Designing an antibody Fv against a DDE family transposase

The target, a DDE family transposase from Nitrosomonas: MLNTCVLNAIKFRYILMDNWFASQENFEFILKKKKHFIAALKDNRLVALSREDKKQGRFVRISELGLTDKQAVRGWLRGFEQEVLLVRQIFTNKDGSTGWLNLVCSDLTCDGEYAATIYQKWWKVEEFHKSPKSNAGLRNRQPVR

The starting Fv, with each chain numbered sequentially: VH: QVQLLESGAELARPGASVKLSCKASGYRFAYNWMQWVRQRPGQGLEWIGAIRPESGTTRYSQKFKGKATLTADTSSSTASMQLSSLASEDSAVYYCARLGNNEAYWGQGTSVTVSS VL: DIQMTQSPSSLSASLGGKVTITCKANQDINRNVAWYQHKPGKGPRLLIYYSYILSSGISSRFSGSGSGRDYSFSISNLEPEDAATYYCLQYYNNLLTFGGGTKLEIK

Folding the sequences together gives this model.
């Protein structure tokens, strides 16, 4: 169903996914095809900021990292072996409230600004319906370019 | 292999201008900030400014506004810095750098000497 | 511009020991602090970013901590090759400021 949206969002070397497709299996499939991914994650997705923390099962929620807009750090998702880039994107909703989006990017050569820009441009081209949100999520807008 | 190759040493008189260049390879030049940093003899590192090559957006340390002008040419993957109204305190080694989120790459440095 | 006050400006320590260097910002920078090692004739080397995350390939003898305005950097089990000048760098909102530097001498 949404597999076509995930795969057809690639313009160059990135497959873009909403949180519904942000599974370990999809990430591994994309990397096996020698592509990269940028995916949205729910606030409660578990991450570790060191390999030792990952090995010891010491995870925190991605929302608890305290990242500012387009700030990035390296880390590991629970259940996924490769180091990834973790990025926060902050935006203003139509009602004036602040929303955010948690992004994961497999391309460690990106900065947070680049990853966020690619993700936003992809969904903007796809013309998805916009909805107001008090919490960050994929349903706001996802640009493609 | 990321590489930043800077232009050669410069000798200038007070009041003159010089233009330094930095040619990048091994990464996405257009979509990464290029930083410029100087080190005066016996002093610490000073940030001058940065440029985002794809948009031409620049940021400057307040100290270097009016002194430094940053440009970038994405077709040649070359960042440039012009230093104007040179004074003796501008004698330094000038670095271009890509300061990433888990890696840092620095050019070899360009020596600028300002003397009468 | 955000100011970074780094101290001490120099220090001397014995092999096997531990040193701690501090940086204080004049505003909250939300852990946007990196620590660099700079040796003569080489480009600065990134040790730590986001206040406490070790850069790839960096020894766990290096550590960092802090939040808000106050940040610390430590080297444990000092080795001769740790002699260098160390800098904090704040990078909040893509505006950078180096601390004044700390020259570390061994013995």
């Amino acid at each position: 169903m949404l597999n076509t949206c995930v795969l057809n969002a690639i313009k160059f070397r990135y497959i873009l996914m909403d949180n519904w497709f942000a599974s370990q299996e999809n990430f591994e499939f994309i990397l096996k095809k020698k592509k990269h991914f940028i995916a949205a994650l729910k606030d409660n997705r578990l991450v570790a900021l060191s390999r030792e923390d990952k090995k010891q099962g010491r995870f925190v929620r991605i929302s608890e990292l305290g990242l500012t807009d387009k700030q990035a750090v390296r880390g590991w998702l629970r259940g996924f072996e490769q180091e990834v880039l973790l990025v926060r994107q902050i935006f203003t909703n139509k009602d004036g409230s602040t929303g955010w989006l948690n992004l994961v990017c497999s391309d460690l050569t990106c900065d947070g600004e680049y990853a966020a820009t690619i993700y936003q441009k992809w969904w903007k081209v796809e013309e998805f319906h916009k909805s107001p949100k008090s919490n960050a999520g994929l349903r706001n807008r996802q640009p493609v370019r | 292999q990321v590489q930043l190759l800077e232009s050669g040493a410069e000798l200038a008189r007070p009041g003159a201008s010089v233009k330094l260049s930095c040619k990048a390879s091994g990464y996405r030049f257009a979509y990464n900030w290029m930083q410029w940093v100087r080190q005066r003899p016996g002093q610490g590192l000073e940030w001058i400014g940065a440029i985002r090559p794809e948009s031409g957006t620049t940021r400057y340390s307040q100290k270097f506004k009016g002194k430094a002008t940053l440009t970038a040419d994405t077709s040649s993957s070359t960042a440039s810095m012009q230093l104007s109204s040179l004074a003796s305190e501008d004698s330094a080694v000038y670095y271009c750098a890509r300061l990433g989120n888990n890696e840092a790459y620095w050019g070899q440095g360009t020596s600028v000497t300002v003397s009468s | 511009d955000i100011q970074m006050t780094q101290s001490p400006s120099s220090l001397s320590a014995s092999l096997g020991g531990k040193v701690t260097i501090t940086c204080k910002a004049n505003q909250d920078i939300n852990r946007n602090v990196a620590w660099y090692q700079h040796k003569p004739g080489k480009g600065p080397r990134l040790l730590i970013y986001y206040s406490y995350i070790l850069s790839s390939g960096i020894s766990s003898r290096f550590s960092g901590s802090g939040s808000g305005r106050d940040y610390s950097f430590s080297i444990s089990n000092l080795e001769p090759e740790d002699a260098a000048t160390y800098y904090c760098l704040q990078y909040y909102n893509n505006l950078l400021t180096f601390g004044g530097g700390t020259k570390l001498e061994i013995k």

Every structure and binding outcome here is a computed prediction, not a measurement.

1. Q: Heavy-chain Arg52, in CDR-H2, forms a salt bridge with the target's Asp111 and rests against Glu113. Does R52Y sacrifice binding strength? A: Yes, predicted strength falls sharply, and the variant has no reliable bound pose. A neutral tyrosine probably suits this acidic patch less well than arginine. The starting design remains the parent, the best design so far.

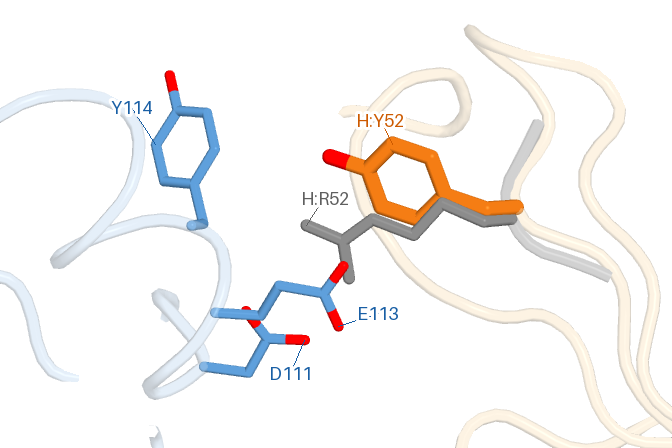
Heavy-chain R52Y is overlaid on the parent's pose near Asp111, Glu113 and Tyr114, with the old side chain gray, the new one orange and target residues blue. Here and below, any dashes link polar atoms that lie close in one sampled model; the text goes by what most predictions agree on, which may be fewer bonds.

2. Q: Heavy-chain Arg28, in CDR-H1, pairs with the target's Asp107, hydrogen-bonds to Tyr14 and Tyr114, and lies against the like-charged Arg13. Light-chain Asn94, in CDR-L3, grazes the target's Glu113. Would heavy-chain R28L with light-chain N94F likely compromise the hold? A: Yes, the predicted hold is far weaker, and the placement is uncertain. Leucine cannot supply arginine's polar bonds, though either mutation could be responsible. Both are dropped.

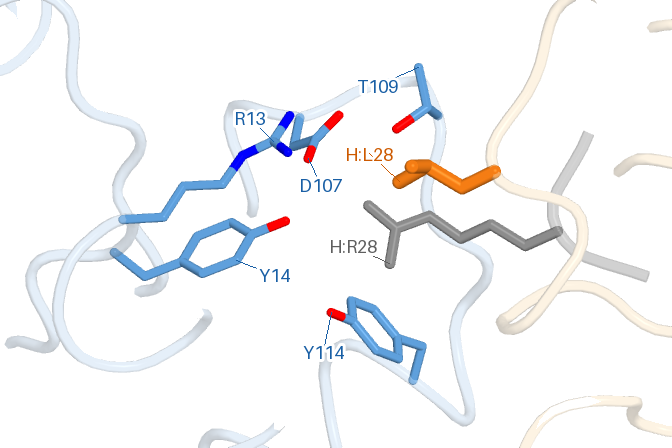
Heavy-chain R28L is shown with target Arg13, Tyr14, Asp107 and Tyr114.

3. Q: Heavy-chain Arg28 and Arg52 pair with the target's Asp107 and Asp111, respectively. Is R28I with R52Y a good or bad idea for binding? A: Predicted binding drops, no dependable pose emerges, and the parent stays. Lost charge pairing is a plausible cause, but it does not explain why the drop is smaller than with R52Y alone.

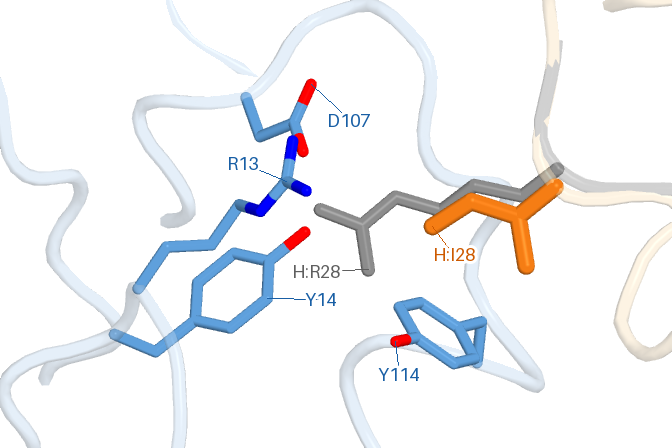
Heavy-chain R28I is laid onto the parent's pose near target Arg13, Tyr14, Asp107 and Tyr114.

4. Q: Heavy-chain Arg28 sits near both the target's positive Arg13 and its negative Asp107. Would the charge-reversed R28E variant be preferred for engaging the target? A: No, the parent is predicted to bind better and is kept. The variant's pose is unresolved. Glutamate might suit Arg13, but losing the Asp107 pairing and the bonds to the target's tyrosines probably costs more.

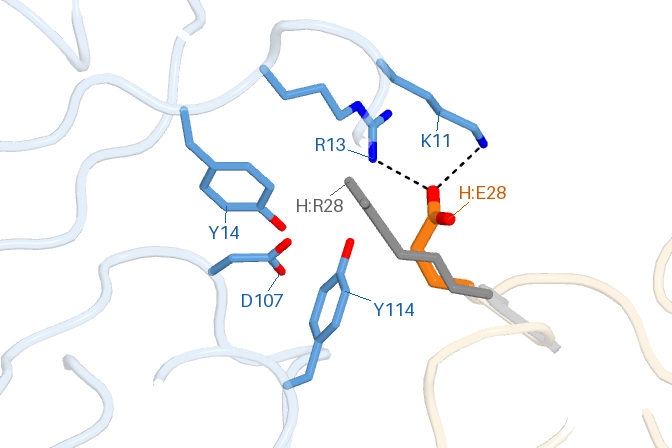
Heavy-chain R28E is shown with target Lys11, Arg13, Tyr14, Asp107 and Tyr114.

5. Q: Heavy-chain Tyr31, in CDR-H1, leans on the target's Tyr114, and heavy-chain Asn102, in CDR-H3, on the target's Arg74. Does the variant with Y31T and N102D hold on more tightly? A: Seemingly not; its modelled grip loosens greatly, with no trustworthy pose. Threonine may be too small to replace a ring against Tyr114, although the aspartate's effect cannot be separated out. Neither is kept.

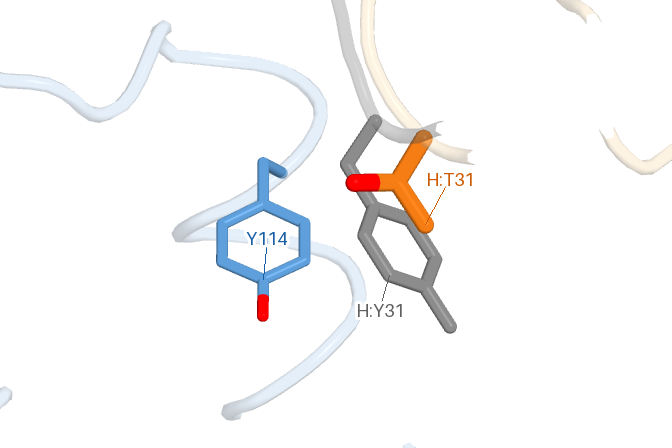
Heavy-chain Y31T is overlaid on the parent's pose beside target Tyr114.

6. Q: Light-chain Ile53, in CDR-L2, touches the target's hydrophobic Leu49 and Val73. Does I53V sacrifice binding strength? A: No, predicted strength is about the same. The shorter valine reaches Leu49 but not Val73, and light-chain Tyr49 loses its bond to the target's Arg74 backbone. New contacts may compensate: light-chain Tyr50 meets the target's Leu49, and heavy-chain Arg52 pairs with Glu113. The parent stays.

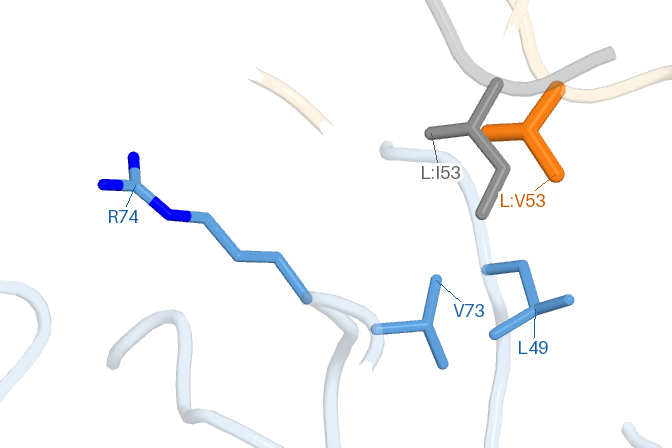
Light-chain I53V is shown with target Leu49, Val73 and Arg74.

7. Q: Heavy-chain Arg98, in CDR-H3, brushes the target's Thr109. Light-chain Ile53 contacts the target's Leu49 and Val73, while light-chain Asn94 just reaches Glu113. Would heavy-chain R98Y with light-chain I53V and N94A likely compromise the hold? A: Yes, the predicted hold weakens and the pose is uncertain, so all are discarded. I53V was tolerated alone, which points to the other mutations or the combination. Their faint original contacts do not explain the loss.

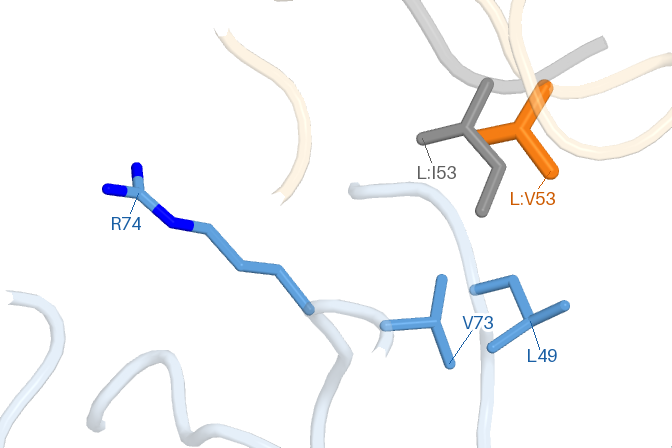
Light-chain I53V, from the triple variant, is shown with target Leu49, Val73 and Arg74.

8. Q: Heavy-chain Tyr31 rests on the target's Tyr114, and heavy-chain Arg98 skims Thr109. Is Y31V with R98P a good or bad idea for binding? A: Predicted binding drops steeply, without a credible pose, and the parent stands. Valine, like threonine, offers Tyr114 no ring, while proline may distort the base of CDR-H3. Either could account for the result.

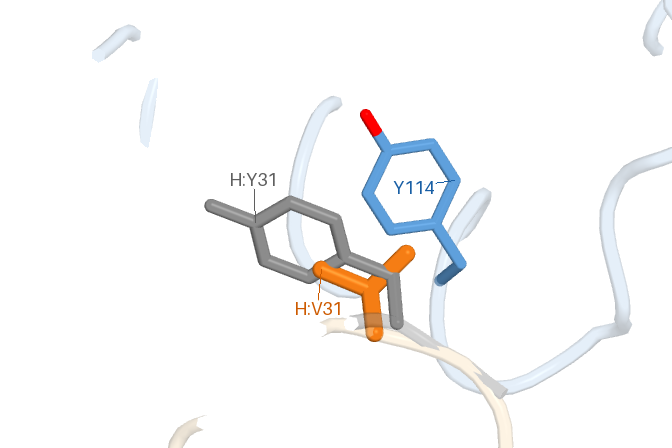
Heavy-chain Y31V is laid onto the parent's pose next to target Tyr114.

9. Q: Light-chain Asn30, in CDR-L1, bonds to the target's Gly66 backbone and touches Thr68. In CDR-L2, Tyr50 bonds to the target's Leu65 backbone and covers Leu67, Gln71 and Val73, while Tyr52 meets Leu49. Would a variant with light-chain N30R, Y50D and Y52N be preferred? A: No, the parent is predicted to bind far better and is retained. The variant cannot be placed reliably. Small polar side chains probably cover this largely hydrophobic surface poorly, though no mutation is tested alone.

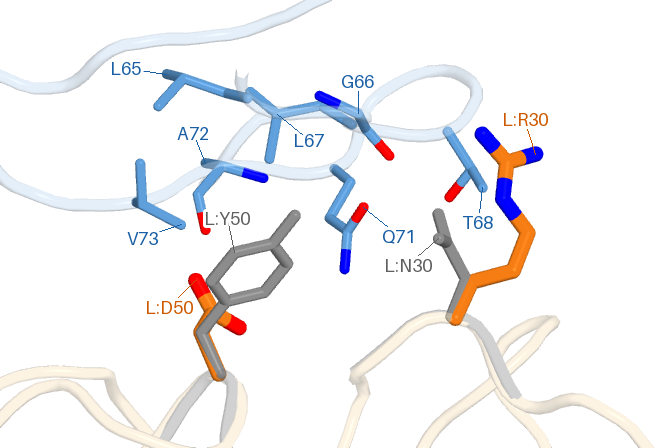
Light-chain Y50D and N30R are overlaid on the parent's pose near target Leu65, Gly66, Leu67, Thr68, Gln71 and Val73.

10. Q: Heavy-chain Tyr31 sets its ring against the target's Tyr114. Does the Y31H variant hold on more tightly? A: Seemingly yes, its predicted grip tightens. Histidine keeps the Tyr114 contact, and heavy-chain Arg28 gains a hydrogen bond to the target's Thr109. A smaller ring may let CDR-H1 settle better while keeping a flat face that threonine and valine lack. This variant becomes the parent.

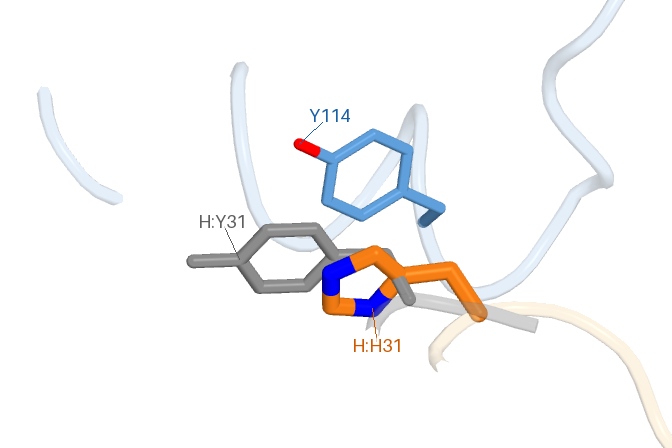
Heavy-chain Y31H is shown beside target Tyr114.

11. Q: In this parent, light-chain Asn30 only grazes the target's Gly66 and Thr68. Light-chain Asn32 hydrogen-bonds to the target's Gln71, and light-chain Asn94 has no lasting contact. Do N30F, N32Q and N94K sacrifice binding strength? A: No, predicted strength improves. Phe30 lies against the target's Gly66, Gln32 keeps the Gln71 bond, and Lys94 bonds to the Asp69 backbone. Heavy-chain Trp33 now presses on the target's Glu113, and light-chain Tyr52 bonds to Asp53, although light-chain Tyr49 leaves Val73. Larger side chains may reach this target loop better, but the credit belongs to the set. All three carry forward.

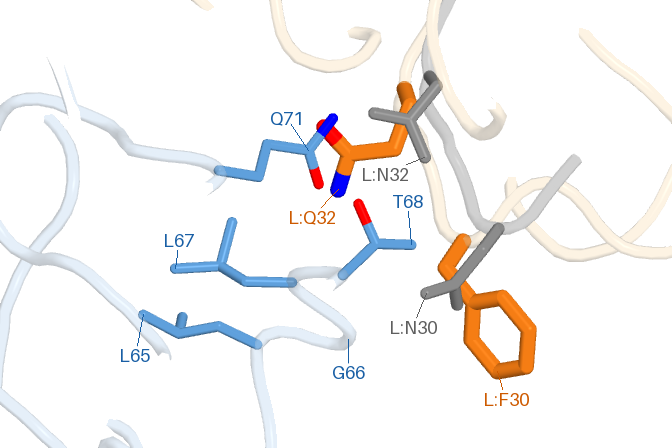
Light-chain N32Q and N30F are shown with target Leu65, Gly66, Leu67, Thr68 and Gln71.

12. Q: Heavy-chain Arg52 now pairs with the target's Asp111 and Glu113. In CDR-H3, Asn101 brushes the target's Ala72 and Arg74, and Ala104 makes no steady contact. Would heavy-chain R52Y, N101I and A104G likely compromise the hold? A: Yes, the predicted hold weakens. Tyr52 touches and hydrogen-bonds to the target's Asp111, Ile101 lies along Gln71, Ala72 and Val73, and Gly104 stays clear. Light-chain Gln32 trades the target's Gln71 for the Leu65 backbone. The lost salt bridges probably outweigh the added packing, consistent with round 1. The parent is unchanged.

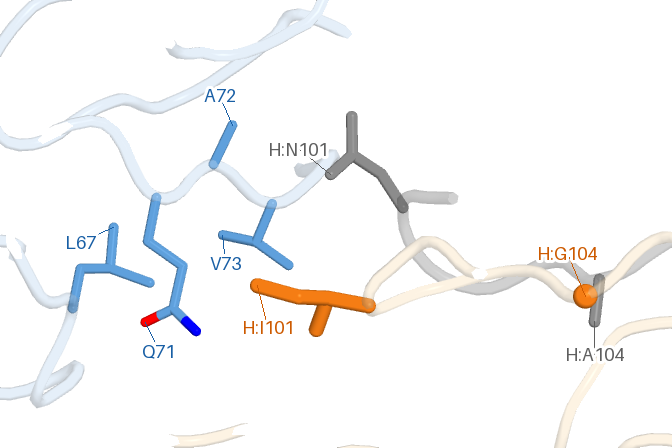
Heavy-chain N101I and A104G are shown near target Leu67, Gln71, Ala72 and Val73, with the parent laid onto the new pose.

13. Q: Heavy-chain Glu103, in CDR-H3, forms a salt bridge with the target's Arg74. Light-chain Tyr52 bonds to the target's Asp53, and the backbone of light-chain Tyr91 to Gln71. Is heavy-chain E103W with light-chain Y52W and Y91H a good or bad idea for binding? A: Predicted binding drops. Trp103 spreads over the target's Ala72, Val73, Arg74 and Leu85, but Trp52 loses steady contact and His91 scarcely reaches Gln71. Light-chain Phe30 and Lys94 also lose their contacts. Added bulk seemingly cannot repay the missing polar bonds, and none of the mutations is kept.

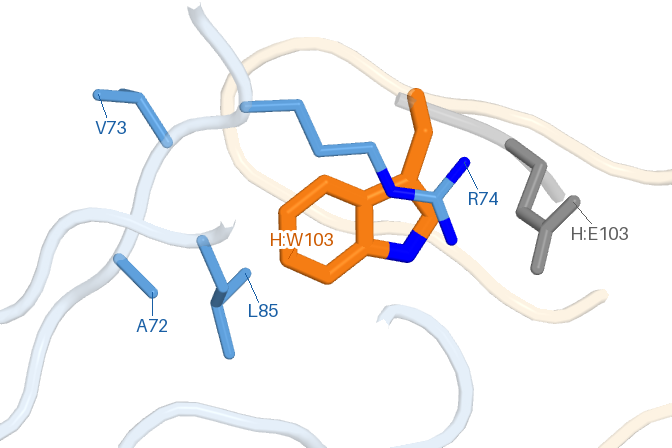
Heavy-chain E103W is shown with target Ala72, Val73, Arg74 and Leu85.

14. Q: Heavy-chain Asn101 lightly touches the target's Ala72 and Arg74, and light-chain Tyr91, in CDR-L3, bonds through its backbone to the target's Gln71. Would heavy-chain N101I with light-chain Y91V be preferred over the parent? A: Yes, it is predicted to bind better and becomes the parent. Ile101 nestles against the target's Gln71 and Val73, and Val91 keeps the backbone bond. The backbones of heavy-chain His31 and Asn102 gain bonds to the target's Asp111 and Arg74, respectively, while heavy-chain Arg28 loses its Tyr14 bond and Tyr114 packing. Isoleucine plausibly suits this strand, and unlike in round 12, heavy-chain Arg52 is intact. Still, neither mutation is isolated.

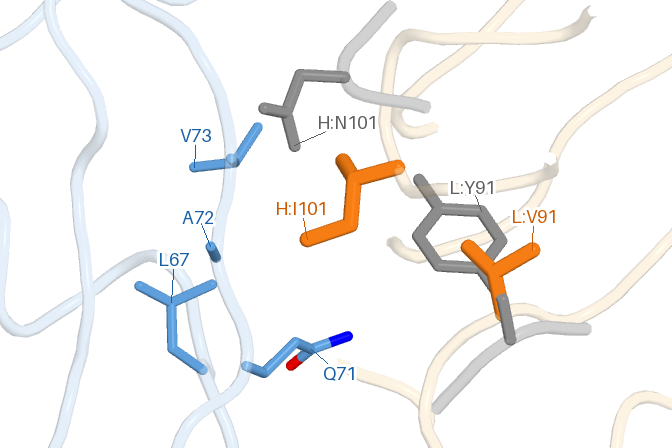
Heavy-chain N101I and light-chain Y91V are shown near target Leu67, Gln71, Ala72 and Val73, with the previous design laid onto the new pose.

15. Q: Light-chain Phe30 rests on the target's Gly66, and light-chain Tyr92, in CDR-L3, on Thr68. Does the variant with F30Y and Y92D hold on more tightly? A: Seemingly not; its predicted grip loosens. Tyr30 still meets the target's Gly66, and Asp92 hydrogen-bonds to Thr68. However, light-chain Val91 loses its bond to the target's Gln71, heavy-chain Trp33 its bond to Glu113, and heavy-chain Asn102 its backbone bond to Arg74. Removing the ring at 92 may shift the fit, though F30Y could contribute. The parent stays.

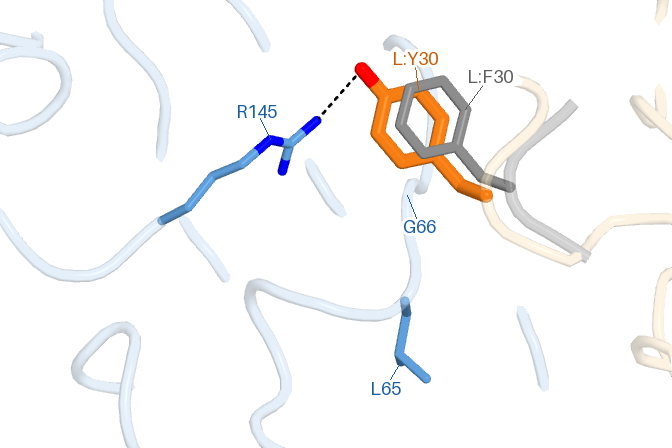
Light-chain F30Y is shown with target Leu65, Gly66 and Arg145.

The best design comes from round 14 and carries heavy-chain Y31H and N101I with light-chain N30F, N32Q, Y91V and N94K. It is predicted to bind far better than the start, with moderate confidence in its modelled interface.

Its sequence: VH: QVQLLESGAELARPGASVKLSCKASGYRFAHNWMQWVRQRPGQGLEWIGAIRPESGTTRYSQKFKGKATLTADTSSSTASMQLSSLASEDSAVYYCARLGINEAYWGQGTSVTVSS VL: DIQMTQSPSSLSASLGGKVTITCKANQDIFRQVAWYQHKPGKGPRLLIYYSYILSSGISSRFSGSGSGRDYSFSISNLEPEDAATYYCLQVYNKLLTFGGGTKLEIK

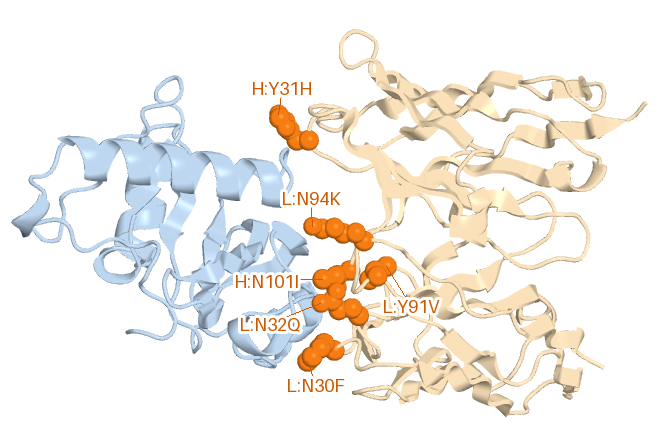
The whole final complex is shown with the target pale blue, the binder pale orange and the changed side chains as orange spheres.

What does this target want? On the heavy chain, the predictions favor arginine at 52 for the target's Asp111 and Glu113, Trp33 beside Glu113, and a compact ring at 31 against Tyr114. In CDR-H3, they favor hydrophobic Ile101 on the target's Gln71 and Val73, with Asn102 and acidic Glu103 engaging Arg74.

On the light chain, they favor rings at 30 and 92 against the target's Gly66 and Thr68, and hydrogen bonds to Gln71 from Gln32 and the backbone at 91. Aromatic Tyr50 and an aliphatic residue at 53 cover the target's Leu49. Many of these preferences rest on grouped mutations.

The predictions argue against trading salt bridges for bulk or swapping interface rings for small side chains. They also favor keeping heavy-chain Arg28, whose replacements all come from earlier parents, although it ends up only resting on the target's Thr109.